The target was a Rap1a immunity protein domain-containing protein from Alphaproteobacteria, possibly represented here by a single domain.

Target sequence: MMKRLFFFALLFLSLPKQDVFAFEDRRTVELMLVGCRFQAQRPAPVRDAEWSQSFECRDALRTIVADGRRQPKFLSSCVPDSVTEHEIARAVVQILERNPERFKERFDIRATTALHEAWPCP

Starting nanobody, numbered sequentially along the chain: QVQLQESGGGLVQAGGSLRLSCAASGHTFSIRVMGWFRQAPGKEREFVGAINWRRGSTSYADSVKDRFTISRDNAKNTVYLEMNNLKPEDTAVYYCAANTYDEAENTEEGYKYYWGQGTQVTVSS

Predicted complex (target, then binder):
Amino acid sequence: MMKRLFFFALLFLSLPKQDVFAFEDRRTVELMLVGCRFQAQRPAPVRDAEWSQSFECRDALRTIVADGRRQPKFLSSCVPDSVTEHEIARAVVQILERNPERFKERFDIRATTALHEAWPCP
Amino acid sequence: QVQLQESGGGLVQAGGSLRLSCAASGHTFSIRVMGWFRQAPGKEREFVGAINWRRGSTSYADSVKDRFTISRDNAKNTVYLEMNNLKPEDTAVYYCAANTYDEAENTEEGYKYYWGQGTQVTVSS
């Protein structure tokens, strides 16, 4: 079942009518990068801040990856099954950290574009 | 503030099963993730698994994958750890953990972290 549907206004301005797969998480890039930096590393941390924020990153990225093939072509991502969750987090962290001026933007939107850059669908 | 109370630990023979419970009380509306850890004597505390409080999605350590299941009952503010096919190396104190986030904060200081007191699980050979 579709958990959400809404339009991303910036994406709407330049393209034919398309449904962007729903963005539900309001947390910023800045907030989510704390956990995603830990998720990019091995082994998994055991302290409360590291484990829970790492899990939140993993969980958020799982959702975004699962939606990736269903996004419109300019946002779609096709992450191979052989790519680990740690590798996904590492790629997203590397891409997002190139633009610290955008850290106040929503993570779900920015991570979607990062996955598109790293693993575009054919 | 959130308080976490584990229960359901005990002695079990290898191959057996146990179900642990972790009841959350207090300001539980802000809970985002609940998790399970364990610590065997003389070893570091290790991650067992976690559950997203709202969505129910889970993640597990490789050592317990396919044997342990985490579930939740949001009406009772309780998380469960169902442990099957138990082995002597599963012997440990099991801890419940949670984070909360205050969405009125817009910074990392909105996260808070809580641990239970632990419950002993002993698996005899």

All structures and outcomes described here came from computational prediction, and no affinity was measured.

## Candidate 1: R32N/S59T

In the starting nanobody, R32 of CDR1 formed a salt bridge with target E56 but lay near the like-charged target R27. S59 of CDR2 rested against target F55 and R58, hydrogen bonding to the latter. Mutating both was predicted to be harmless, with no real gain, and the starting design remained the current lead. N32 hydrogen bonded to E56, while T59 kept the F55 contact and the bond to R58. Relief from repulsion may have offset the lost salt bridge.

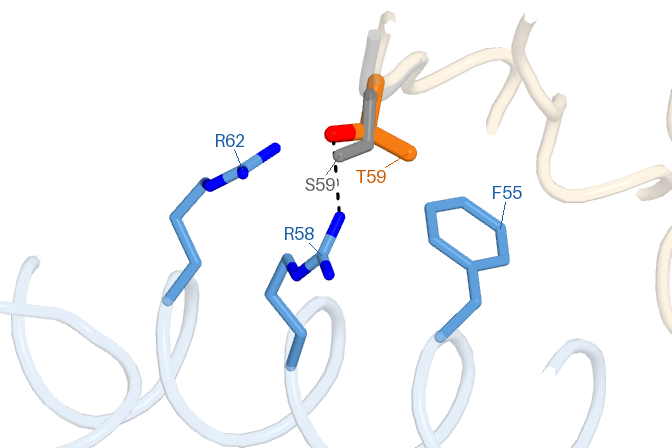
Binder mutation S59T beside target F55, R58 and R62, with the old side chain in gray, the new one in orange and target residues in blue. Throughout, dashed lines are the polar contacts of just the one model drawn; the discussion ignores those that don't recur across predictions.

## Candidate 2: M34E/A98D

Binder M34 (CDR1) and A98 (CDR3) each only grazed target W51. With acids at both positions, the nanobody was predicted to bind more weakly, and the pair was dropped. E34 remained marginal and D98 found no stable partner. Elsewhere, binder F37 lost contact with target V46, and binder N99 its hydrogen bond to target E56. These positions usually face into a nanobody's core, so the charges may have disturbed the scaffold.

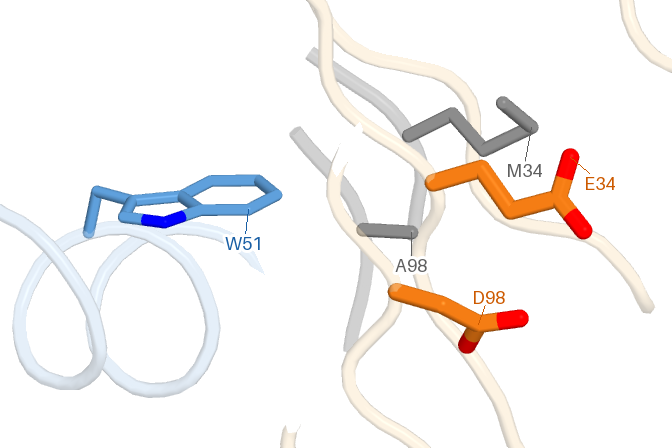
Binder mutations M34E/A98D near target W51.

## Candidate 3: R32L/N52E

This candidate altered R32, the salt-bridge partner of target E56, together with N52 of CDR2, which lay against target F55 and hydrogen bonded to target D59. The combination was predicted to be very harmful and was discarded. No reliable binding pose emerged. Leucine can make neither a salt bridge nor a side-chain hydrogen bond, and a glutamate beside D59 could be repelled, so either mutation might have been responsible.

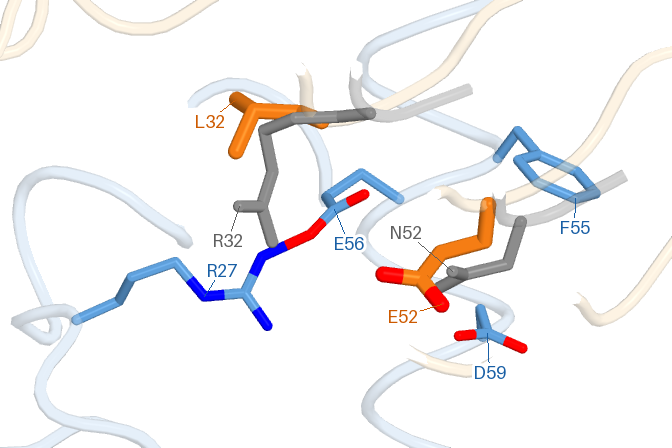
Binder mutations R32L/N52E with target R27, F55, E56 and D59.

## Candidate 4: V33I/E105I

V33 of CDR1 sat against W51, F55 and E56 on a target helix, whereas E105 of CDR3 had no lasting contact with the target. Weaker binding was predicted for the double mutant, leaving the current lead in place. I33 touched the same three residues as valine, and I105 still made no consistent contact. The contacts therefore did not explain the loss.

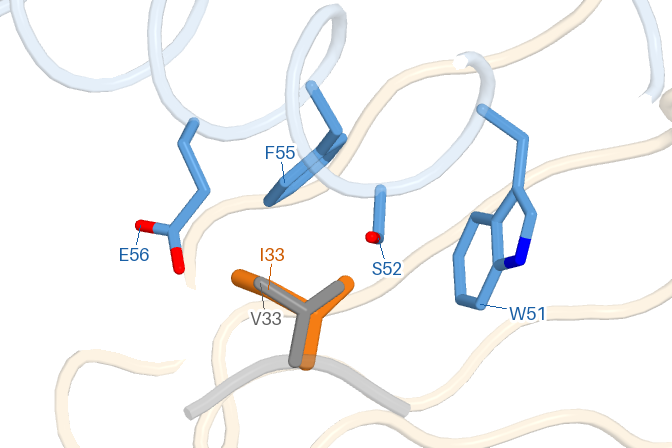
Binder mutation V33I among target W51, S52, F55 and E56.

## Candidate 5: Y101F/E108M

Two CDR3 residues faced aliphatic side chains on another target helix, with Y101 against L31 and E108 against V34. The candidate was predicted to bind more tightly and became the current lead. F101 touched target R27 as well as L31, and M108 covered both L31 and V34. Removing a hydroxyl and a charge probably made this hydrophobic patch easier to bury. The pair prevailed even though binder R32 stopped packing against target E56, and binder Y111 lost its L31 contact and its hydrogen bond to E56.

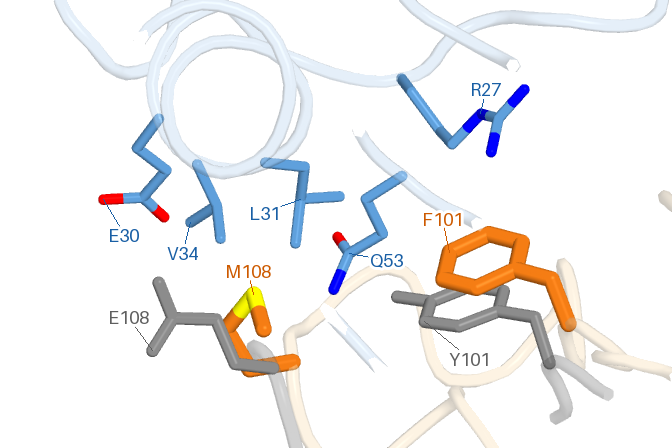
Binder mutations Y101F/E108M with target R27, E30, L31, V34 and Q53.

## Candidate 6: V33F/A50V

In the current lead, binder V33 and A50 (CDR2) both touched target W51 and F55, and V33 also met E56. Enlarging them was predicted to be helpful, and both mutations were carried forward. F33 retained valine's partners and extended to target D59, while V50 stayed against the two rings. Binder N52 lost its contact with F55, but framework F47 gained one. The larger nonpolar side chains likely filled the space around the target's aromatic pair more completely, although their separate contributions were unknown.

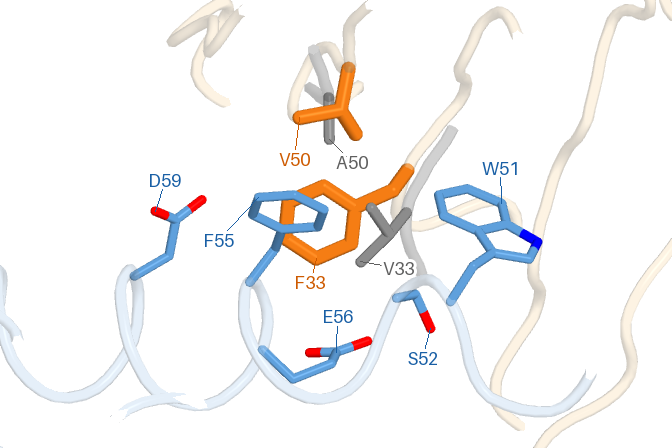
Binder mutations V33F/A50V with target W51, S52, F55, E56 and D59.

## Candidate 7: F33I/M34F

Binder F33 spanned target W51, F55, E56 and D59, and its neighbor M34 only brushed W51. This candidate was predicted to bind far more weakly and was set aside. I33 picked up target S52 but fell short of D59, and F34 remained peripheral. Binder F37, F47 and Y113 lost their respective contacts with target V46, F55 and E50. A shorter, branched residue at position 33 may have seated the helix less well, though an effect of F34 could not be excluded.

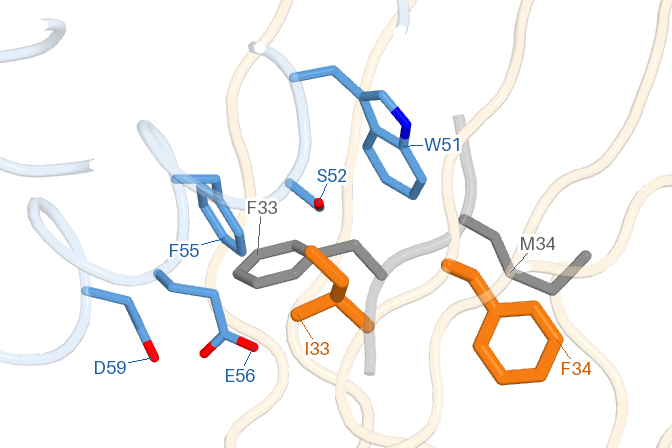
Binder mutations F33I/M34F with target W51, S52, F55, E56 and D59.

## Candidate 8: G35S/F101N

Binder G35, at the end of CDR1, lay just within reach of target W51, while F101 covered target R27 and L31. The two mutations were predicted to do severe harm, and neither was kept. The complex could not be modelled with confidence. Asparagine would offer L31 little of the nonpolar surface that tyrosine or phenylalanine had supplied, and even a serine might have crowded W51.

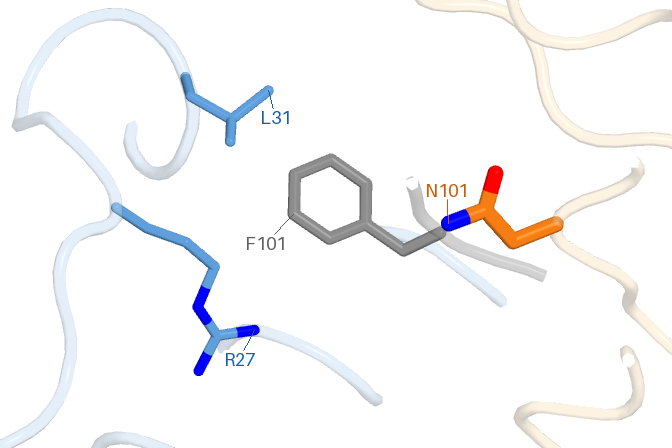
Binder mutation F101N near target R27 and L31.

## Candidate 9: F33L/Y111Q

Here binder F33, which lay along the target's W51 helix, was mutated alongside Y111 of CDR3. That tyrosine hydrogen bonded to target R27 and rested on L31, Q53 and E56. Much weaker binding was predicted, so the current lead stood. L33, like isoleucine before it, met target S52 but missed D59, and Q111 only skimmed target L31, S52 and Q53. Binder R32 gained a salt bridge to target D25, which apparently could not make up for losing two well-packed rings.

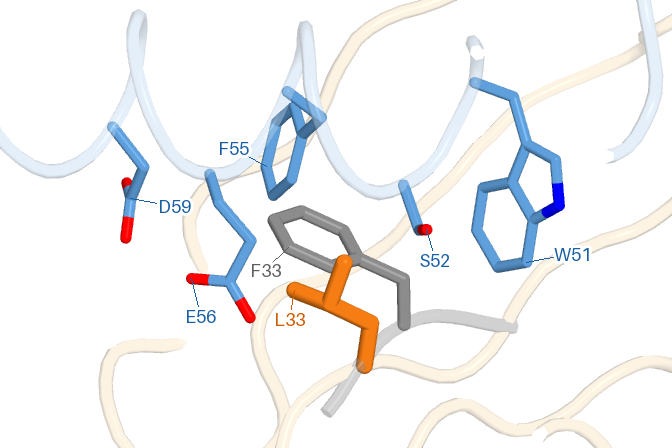
Binder mutation F33L with target W51, S52, F55, E56 and D59.

## Candidate 10: S59L/Y113D

Binder S59 hydrogen bonded to target R58. Y113 of CDR3 packed against target E50 and W51 and hydrogen bonded to S52 and Q53. Replacing both was predicted to be strongly harmful, and the candidate was rejected. L59 touched target F55 and R58 without the hydrogen bond, while D113 retained only W51, through packing and a hydrogen bond. Besides sacrificing the ring's reach, aspartate may have been poorly suited to the acidic target loop carrying D48 and E50.

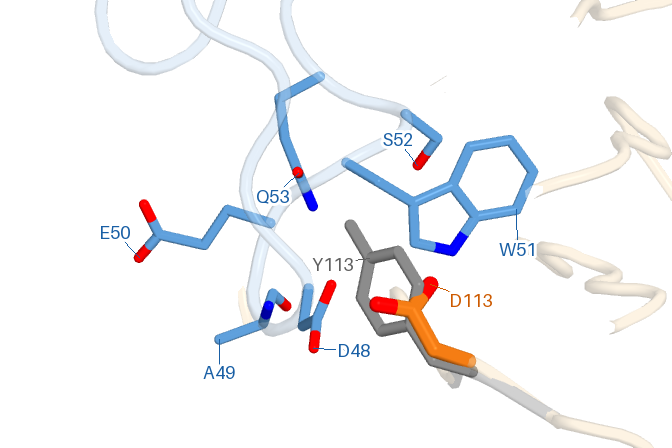
Binder mutation Y113D beside target D48, A49, E50, W51, S52 and Q53.

## Candidate 11: M34F/M108L

Binder M34 had only a glancing contact with target W51, whereas M108 lay against target L31, V34 and Q53. The mutations were predicted to be harmless but brought no advantage, and were not adopted. F34 was as peripheral as methionine, and L108 gave up Q53 while keeping L31 and V34. That patch thus seemed to accept either nonpolar side chain. The apparent tolerance of M34F also pointed to F33I as the likelier cause of the loss in candidate 7.

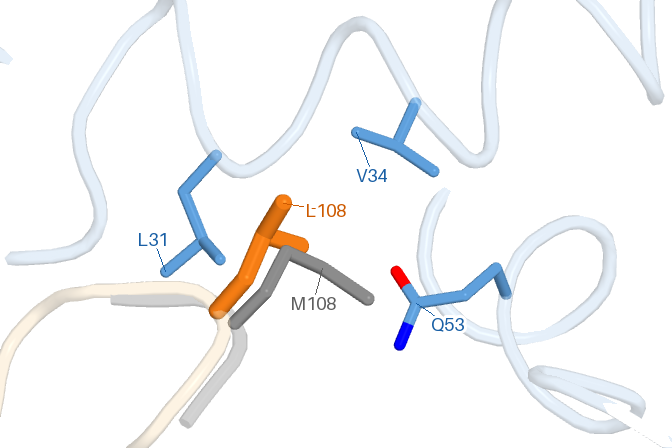
Binder mutation M108L with target L31, V34 and Q53.

## Candidate 12: S57M/N99T

S57 of CDR2 made only faint contact with target R58, D59 and R62. N99 of CDR3 sat against target S52 and hydrogen bonded to both it and E56. Tighter binding was predicted, making this candidate the current lead. M57 lay along D59 and R62, plausibly because its long, flexible chain could cover surface that serine scarcely reached. T99 preserved the S52 interactions but not the bond to E56, which now accepted one from binder Y111. Binder F33 also gained contact with S52, while Y113 lost its bond to that residue.

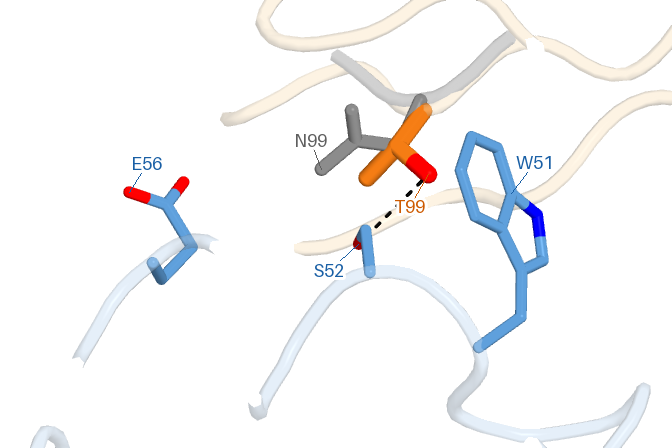
Binder mutation N99T with target W51, S52 and E56.

## Candidate 13: N106H/Y111K

In CDR3, N106 hydrogen bonded to the backbone of target R26. Y111 bonded to target R27 and E56 while packing against L31, Q53 and E56. The resulting nanobody was predicted to bind much more weakly and was not retained. No dependable pose was obtained. Lysine would have removed the ring and put a positive charge near R27, and histidine might not have reproduced the backbone bond.

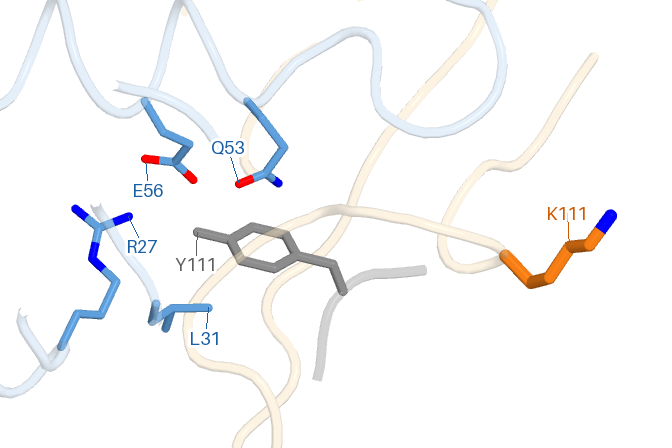
Binder mutation Y111K, laid onto the earlier design's pose, with target R27, L31, Q53 and E56.

## Candidate 14: S59I/A97P

Binder S59 now touched only target F55, and A97, at the base of CDR3, touched target W51. The predicted effect of mutating them was very harmful, and the current lead was unchanged. I59 added contacts with target R58 and R62, and P97 still met W51, but binder Y113 and W115 both lost contact with that tryptophan. Proline may have distorted the strand supporting CDR3. However, leucine at position 59 had also accompanied a large loss, so the isoleucine remained suspect.

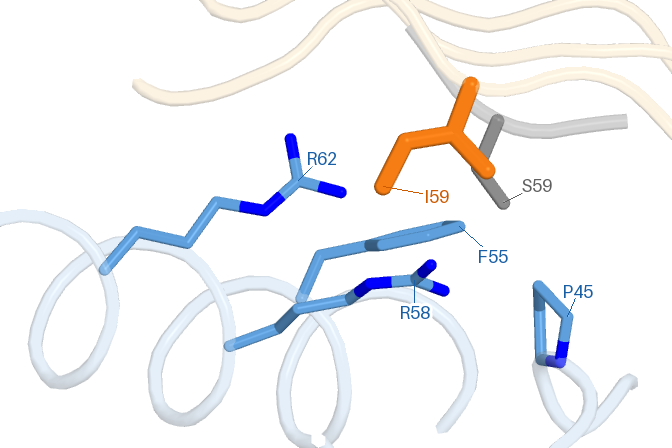
Binder mutation S59I with target P45, F55, R58 and R62.

## Candidate 15: F33W/Y111E

Binder F33 contacted target W51, S52, F55, E56 and D59, while Y111 linked target R27 and L31 to Q53 and E56. The candidate was predicted to bind far more weakly and was abandoned. W33 kept all of phenylalanine's partners and added a hydrogen bond to E56. E111 bonded to S52 and Q53 but lost the tyrosine's packing, and binder R55 lost its bonds to target D59 and T63. An acid replacing a ring near E56 was the likelier problem, although tryptophan's bulk could also have shifted the interface.

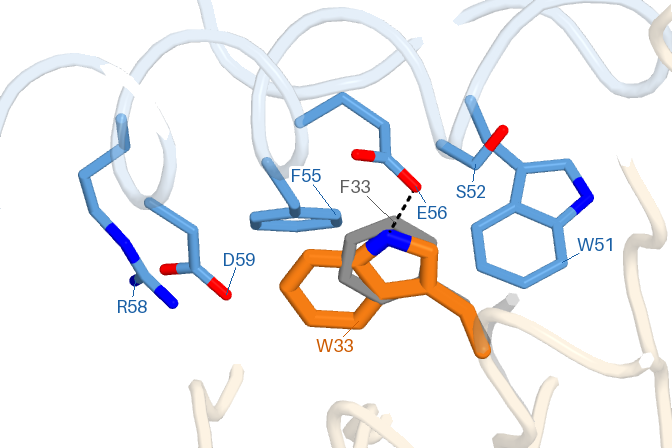
Binder mutation F33W with target W51, S52, F55, E56, R58 and D59.

## Candidate 16: M57Y/S59D

In CDR2, M57 rested on target D59 and R62, and S59 on target F55. This pair was predicted to be harmless, without improving on the current lead, and was not taken forward. Y57 covered the same residues as methionine. The binder's new aspartate kept the F55 contact and formed a salt bridge with target R58, while binder R55 lost its bond to the backbone of target D59. These gains and losses may have roughly cancelled.

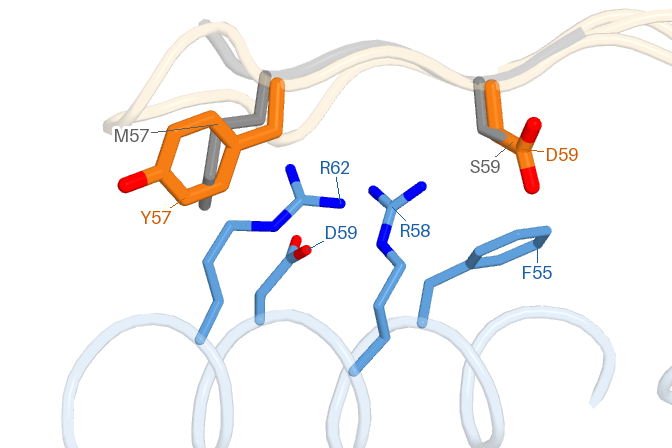
Binder mutations M57Y/S59D with target F55, R58, D59 and R62.

## The final design and the target's preferences

Candidate 12 was the best design overall, carrying V33F/A50V/S57M/N99T/Y101F/E108M. It was predicted to bind far more tightly than the starting nanobody, through a confidently modelled interface.

Final sequence: QVQLQESGGGLVQAGGSLRLSCAASGHTFSIRFMGWFRQAPGKEREFVGVINWRRGMTSYADSVKDRFTISRDNAKNTVYLEMNNLKPEDTAVYYCAATTFDEAENTMEGYKYYWGQGTQVTVSS

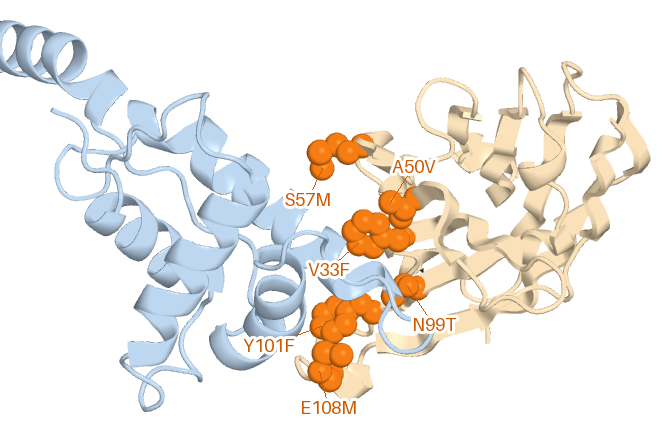
The whole final complex, with the target in pale blue, the binder in pale orange and side chains that differ from the start as orange spheres.

The predictions favored nonpolar cover for two target surfaces. The first, W51 and F55, was enclosed by binder F33, V50 and A97, with F37, F47, Y113 and W115 around them. Phenylalanine at position 33 fared best, as every candidate with isoleucine, leucine or tryptophan there lost ground. The second, L31 and V34, suited phenylalanine at binder position 101 and methionine or leucine at 108.

Around these surfaces, the favored designs kept tyrosines at binder positions 111 and 113, combining packing with hydrogen bonds. They paired binder R32 with target E56, N52 with target D59, T99 with target S52, and N106 with the backbone of target R26. Position 57 accommodated methionine or tyrosine against target D59 and R62, while position 59 tolerated serine, threonine or aspartate near target F55 and R58.

Because mutations came in pairs, individual blame remained uncertain. With that caveat, the predictions favored avoiding acids at binder positions 34, 52 and 98, serine at 35, proline at 97, bulky aliphatic residues at 59 and, most consistently, polar or charged replacements for the rings at 101, 111 and 113.